Let's begin with an arginine. It sits in a loop of our target, a bacterial winged helix-turn-helix domain, and several residues of our starting design, a helical minibinder of 80 residues, gather around it.

Here is the target: MSYAEFKSAIQHHLRKNRQGATWVELREALALPYDRACPEWTRRLEEEIGLVRRKGSGRALVWVLSSSSAAPSRAPQT

And here is the starting binder: SMSREEMREKVYKILRDMFIEFGEEIAKEGPALRESFLDVVYDEFDDEEVDDEILEELIDEVVEQLIEEFKDELEELRQQ

Predicted structure:
């Protein structure tokens, strides 16, 4: 698959799964044909969609989108 | 369970395979790929009861070792 297809699939999945997903979970959910995430592609995702990889409940890093809300709320703080 | 030496051997095998598979990417990006090295190794250790701080230390040590071992290959790849 192309990088553009990979980026779109990852971004859409992580938008729907705000808690994040490990690489294995992403690979299985999206049927990705890769054993390991390409380091260059993941580096590009960090720059282009705000990908962050952090610790979760297990040892495997959890992929999340750290992009800030594009539509900031005017809601009062309470 | 796993000694530090046993952990280091497993980490080395995992990361050496990465250096062989992704040599061009590693030559291009260099140490900036640290999170990817962590990601791959942590995934392979997900079912192991080991100290995460020791594991992270070993990853950094093994990456440094592999950079030296692959130095000539990486420099040749960068010149292409």
């Amino acid at each position: 698959m192309s990088y553009a297809e990979f980026k779109s699939a990852i971004q859409h999945h992580l938008r729907k799964n705000r808690q994040g997903a490990t690489w294995v979970e992403l690979r299985e959910a999206l049927a990705l044909p890769y054993d390991r995430a390409c380091p260059e592609w993941t580096r590009r995702l960090e720059e282009e969609i705000g990908l962050v990889r952090r610790k979760g409940s297990g040892r495997a890093l959890v992929w999340v989108l750290s992009s800030s809300s594009a539509a900031p709320s005017r809601a009062p703080q309470t | 369970s796993m000694s530090r030496e046993e952990m280091r051997e497993k980490v080395y095998k995992i990361l050496r395979d990465m250096f062989i598979e992704f040599g061009e990417e590693i030559a291009k990006e260099g140490p900036a790929l640290r999170e990817s090295f962590l990601d791959v190794v942590y995934d392979e250790f997900d079912d192991e009861e080991v100290d995460d701080e020791i594991l992270e230390e070993l990853i950094d040590e093994v990456v440094e070792q592999l950079i030296e071992e692959f130095k000539d290959e990486l420099e040749e790849l960068r010149q292409q």

That arginine is R59. Nearby, the target's strands present R53 and W63, while R36, C38 and P39 form another patch where a loop meets a helix. Nothing here is measured: the structures are computed, and we judge each change by how a structure prediction model rates the interface. Every mutant is built on the best design so far, which we call the template, and compared with it.

## Mutant 1: F22Y/D46E

Binder F22 rests against target C38 and P39, and binder D46 hydrogen-bonds to the backbone of R59 and A60. Changing both is expected to make little difference, so we keep the template. The model cannot place this mutant reliably, which leaves its contacts unknown.

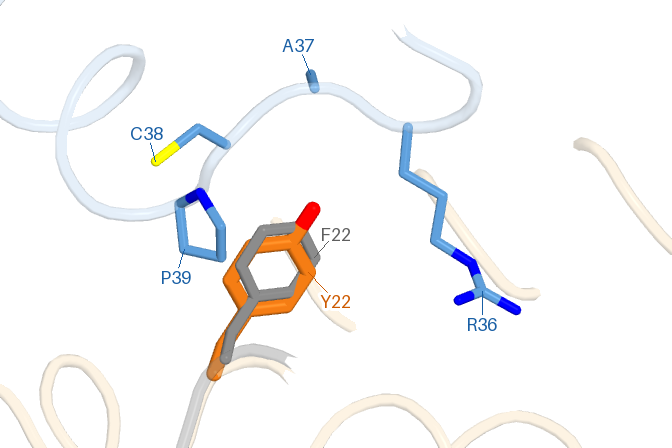
F22Y beside target R36, C38 and P39, with the old side chain in gray, the new one in orange and target residues in blue. Each close-up shows one of several predicted models, with close polar atoms joined by dashes; the text counts only contacts that most of the models share.

## Mutant 2: D39E

Binder D39, in the third helix, forms a salt bridge with target R53, hydrogen-bonds to W63 and touches L61. Glutamate here is predicted to boost binding greatly, and this becomes our template. E39 keeps those interactions and also lies against W63. Binder Y42 gains contact with K55, although D46 loses its backbone hydrogen bonds. The extra methylene probably lets the acid reach its partners while covering the tryptophan.

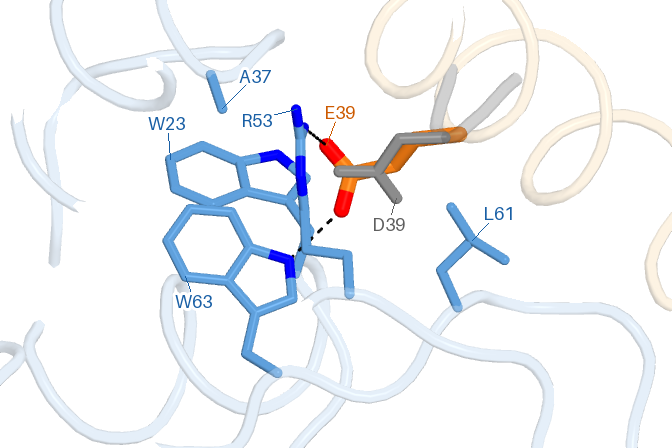
D39E among target R53, L61 and W63.

## Mutant 3: F22Q/E35R

In the template, F22 touches target R36, C38 and P39, and binder E35 sits near the like-charged target E46. We expect a much weaker binder from this pair, and drop it. No dependable bound structure emerges. Losing the aromatic ring may outweigh any relief of charge repulsion, but we cannot separate the changes.

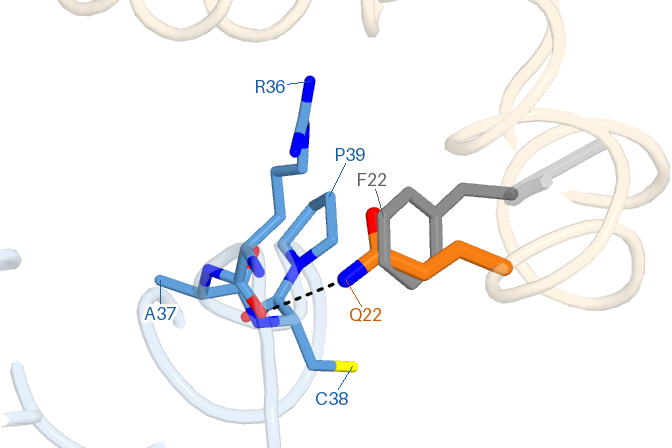
F22Q next to target R36, C38 and P39.

## Mutant 4: L55F

Binder L55, in the fourth helix, only grazes target R59. Phenylalanine is expected to hurt badly, so leucine stays. The ring does settle against R59, and binder E44 gains a salt bridge to R36. However, binder K28 loses its bridge to E40, and Y42 leaves target K55. Perhaps the added bulk shifts the whole binder.

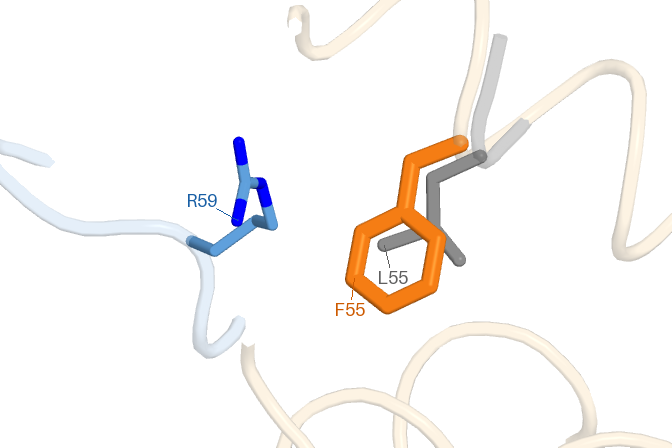
L55F alongside target R59.

## Mutant 5: L33Y/D46Y

Binder L33 leans on target P39, while D46 now just brushes R59 and A60. With tyrosine at both, predicted binding diminishes sharply, and the template stands. Y33 reaches R43 as well as P39, and Y46 hardly meets the target. Meanwhile, the contacts from binder F22 to R36, K28 to E40 and S36 to T42 disappear, suggesting that one or both rings disturb the fit.

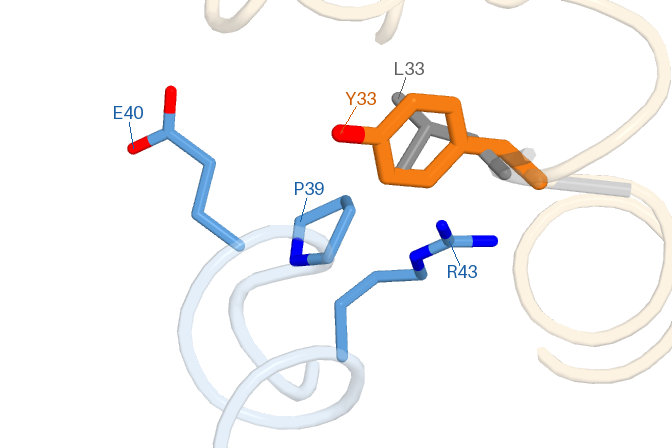
L33Y near target P39, E40 and R43.

## Mutant 6: D17M/F22E

Binder D17 has a glancing contact with target R36, and F22 covers R36, C38 and P39. This mutant is expected to be a far weaker binder, and we set it aside. M17 finds no lasting partner, E22 retains only P39, and binder E21 and K28 lose their salt bridges. A charge may suit the cysteine and proline poorly, though D17M could share the blame.

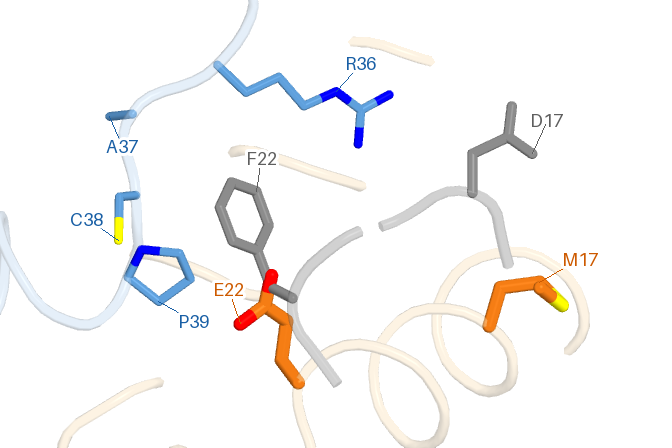
F22E and D17M, shown with target R36, C38 and P39.

## Mutant 7: Y42Q/D43V

Binder Y42 lies across target K55, R59 and L61, and its neighbor D43 skims W23, V24 and A60. Together the changes are expected to hurt a great deal, so neither is kept. The binder's placement becomes uncertain. Glutamine plausibly cannot replace a broad ring against those side chains, but the valine may matter too.

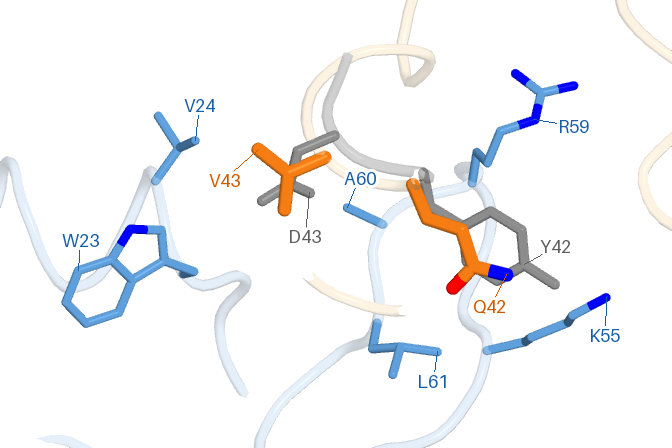
Y42Q and D43V amid target W23, V24, K55, R59 and L61.

## Mutant 8: E35K/D52W

Binder E35 is the acid near target E46, and binder D52 forms salt bridges with K55 and R59. The prediction is that binding diminishes severely, and we stay with the template. There is no trustworthy pose to inspect. Tryptophan cannot make those bridges, which is one possible cause, with the lysine's part unknown.

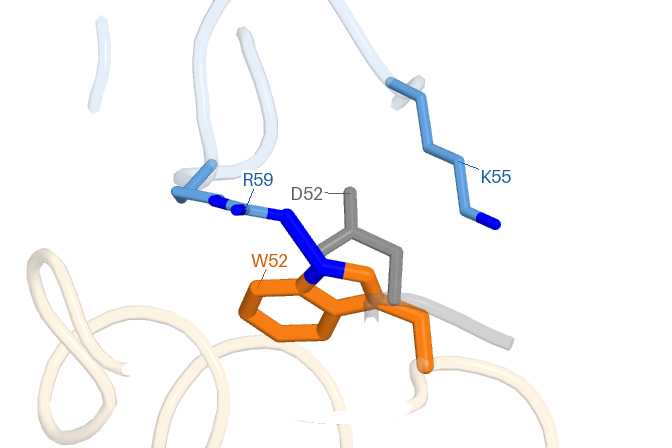
D52W facing target K55 and R59.

## Mutant 9: D46H/V50Q

Both positions lie in one binder loop, where D46 lightly touches target R59 and A60, and V50 makes a backbone hydrogen bond to R59. A much weaker binder is expected, so we discard both changes. The model settles on no clear arrangement. Even a backbone bond depends on loop shape, which either side chain might alter.

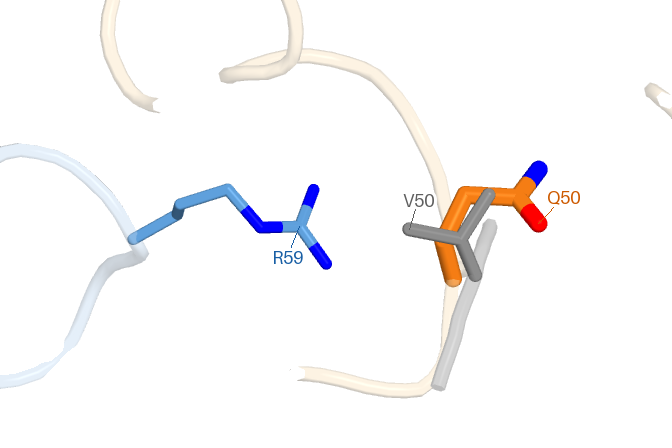
V50Q close to target R59.

## Mutant 10: E35L/D46E

We return to binder E35, beside target E46, and binder D46, at the edge of R59 and A60. This combination is expected to help, and we carry both changes forward. L35 makes slight contact with target E46, R53 and L61, while the binder's new E46 touches its partners as lightly as before. Removing repulsion could contribute, but arginine and lysine at 35 also remove it, and their mutants, each with another change, fare badly. Neither change earns the credit alone.

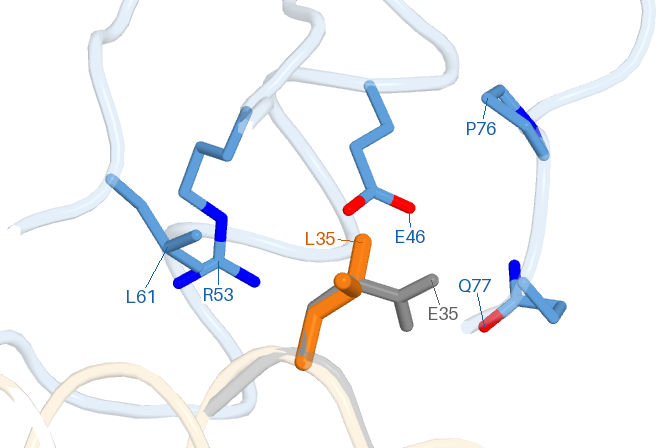
E35L with target E46, R53 and L61.

## Mutant 11: M18F/I67F

Binder M18, in the first helix, just reaches target R36 and P39, and I67 has no stable contact with the target. Two phenylalanines are predicted to boost binding, giving us a new template. F18 sits firmly against R36 and P39, while F22 gives up R36. F67 stays off the interface. The ring at 18 is the more obvious explanation, although F67 could act through the binder's fold.

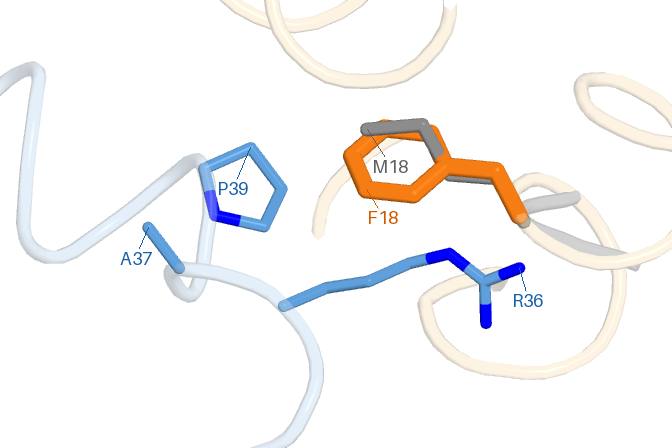
M18F beside target R36, A37 and P39.

## Mutant 12: F45L

Binder F45 ends the third helix and makes a backbone hydrogen bond to target R59. With leucine, expected binding is essentially unchanged, and we retain phenylalanine. The bond survives, presumably because it needs no ring. New contacts from binder E44 to R36 and L55 to R59 bring no evident gain.

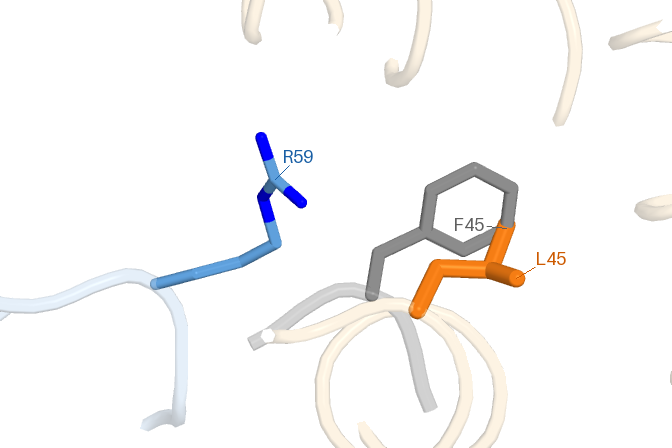
F45L next to target R59.

## Mutant 13: L33V

Now binder L33, which rests on target P39, changes by itself. Valine is expected neither to help nor to hurt, so the template remains. V33 still meets the proline, suggesting that a smaller aliphatic side chain is enough.

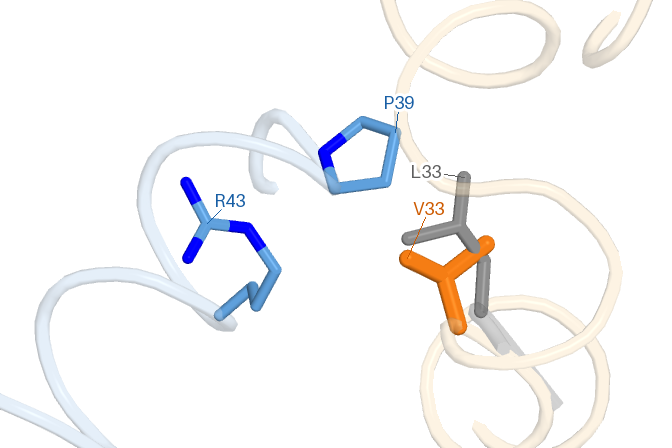
L33V near target P39 and R43.

## Mutant 14: D52F

Binder D52 pairs with the positive charges of target K55 and R59. Phenylalanine is predicted to diminish binding, and we leave it behind. The ring lies against R59, but the salt bridges are gone, as is the one from binder K28 to E40. Along with the earlier tryptophan, this suggests that nonpolar contact is a poor substitute for charge here.

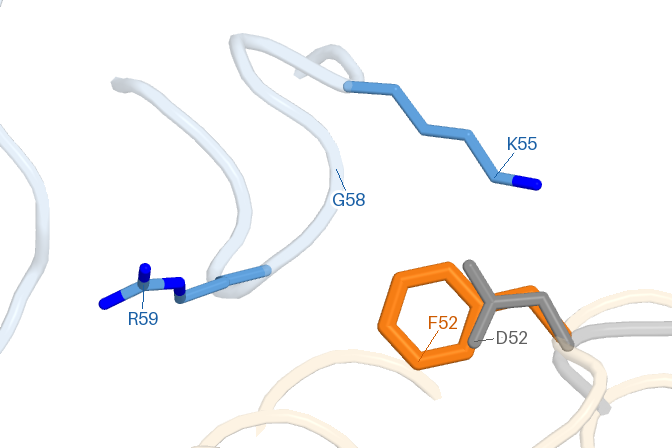
D52F with target K55, G58 and R59.

## Mutant 15: E39V

Binder E39 bridges to target R53, and both hydrogen-bonds to W63 and lies against it. Valine is expected to make a far weaker binder, so glutamate stays. The model no longer finds a convincing pose. A short, nonpolar side chain can supply neither polar interaction, which likely explains the loss.

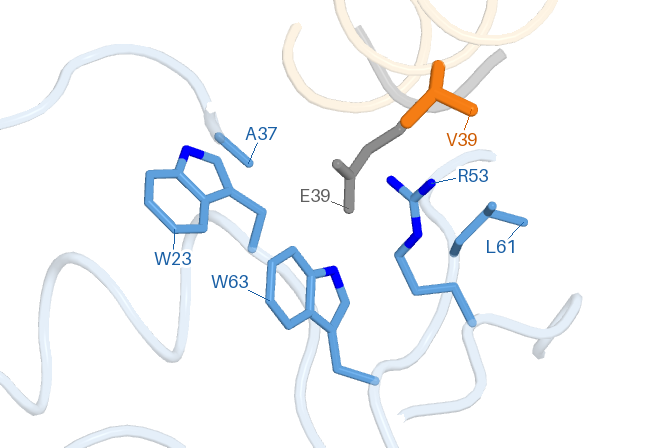
E39V among target R53, L61 and W63.

## Mutant 16: E25N/E39D

Binder E25 touches target C38 and E40, despite sharing the latter's charge, and E39 engages R53 and W63. We expect these changes to hurt substantially, and keep neither. N25 hydrogen-bonds to E40. D39 keeps its polar partners but rests on L61 instead of W63, while binder K28 loses its bridge and S36 leaves P39. Given mutant 2, the shorter acid is the likely culprit, though E25N is never tested alone.

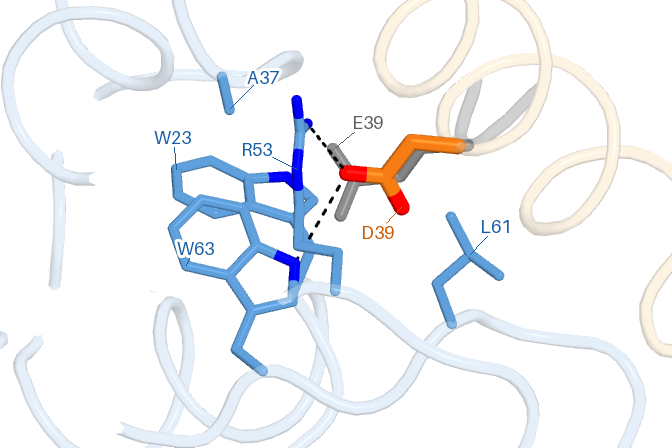
E39D shown with target R53, L61 and W63.

## Mutant 17: I14A/Y42E

Binder I14 makes no persistent target contact, and Y42 lies on R59 and L61. Binding is predicted to diminish steeply, so the template is unchanged. A14 grazes R36. E42 forms salt bridges with K55 and R59 but leaves L61, and binder E48 loses its backbone bond to R59. The new bridges may not repay the lost ring, or the alanine may loosen the binder's own packing.

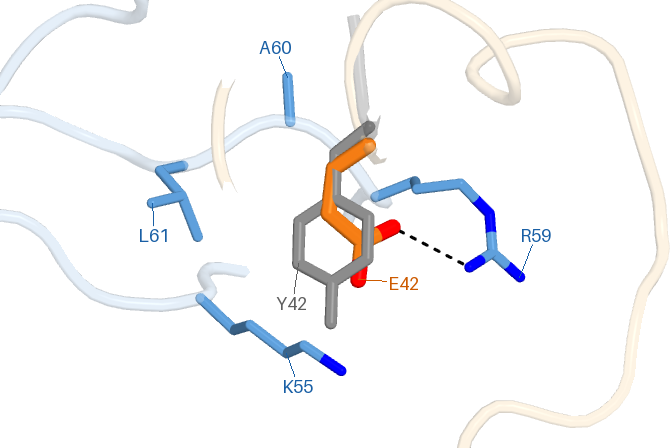
Y42E facing target K55, R59 and L61.

## What this target wants

Our best design is mutant 11, which carries M18F/E35L/D39E/D46E/I67F. It has a confidently modelled interface and is expected to be a much stronger binder than the start.

Here is its sequence: SMSREEMREKVYKILRDFFIEFGEEIAKEGPALRLSFLEVVYDEFEDEEVDDEILEELIDEVVEQLFEEFKDELEELRQQ

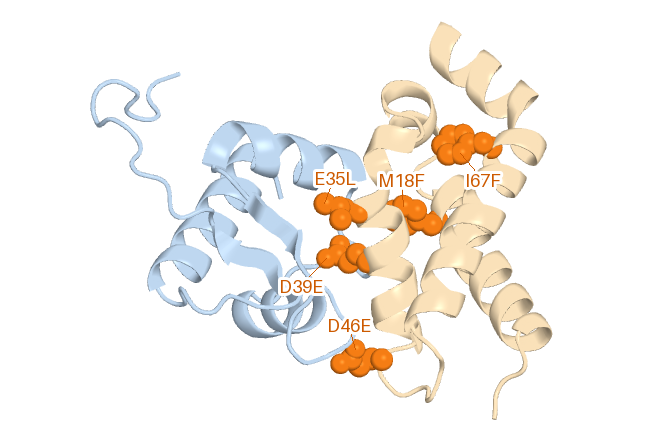
The final complex, with the target in pale blue, the binder in pale orange and side chains that differ from the start as orange spheres.

Most clearly, the predictions favor glutamate at binder position 39, where it can pair with target R53 while bonding to and covering W63. Binder S36 supports it with hydrogen bonds to T42 and R53.

At target K55 and R59, they favor aspartate at binder 52. R59 also takes backbone hydrogen bonds from binder F45, E48 and V50, and in the final model binder E46 bonds to the backbone of R59 and A60. Tyrosine at 42, covering R59 and L61, appears worth keeping, though it is only ever replaced alongside another change.

Around target P39, the predictions favor nonpolar surfaces: phenylalanine at binder 18 and 22, and leucine or valine at 33. Leucine suits 35, with the evidence for 18, 22 and 35 resting on paired changes. Salt bridges from binder E21 to R36, K28 to E40 and E29 to R43 border this patch.

Finally, the predictions argue against shortening E39, replacing D52 with a ring or enlarging L55 to phenylalanine. More tentatively, they discourage trading the rings at 22 and 42 for glutamine or glutamate. Several mutants gain a local contact and still lose predicted binding, so judge each change by what happens across the whole interface.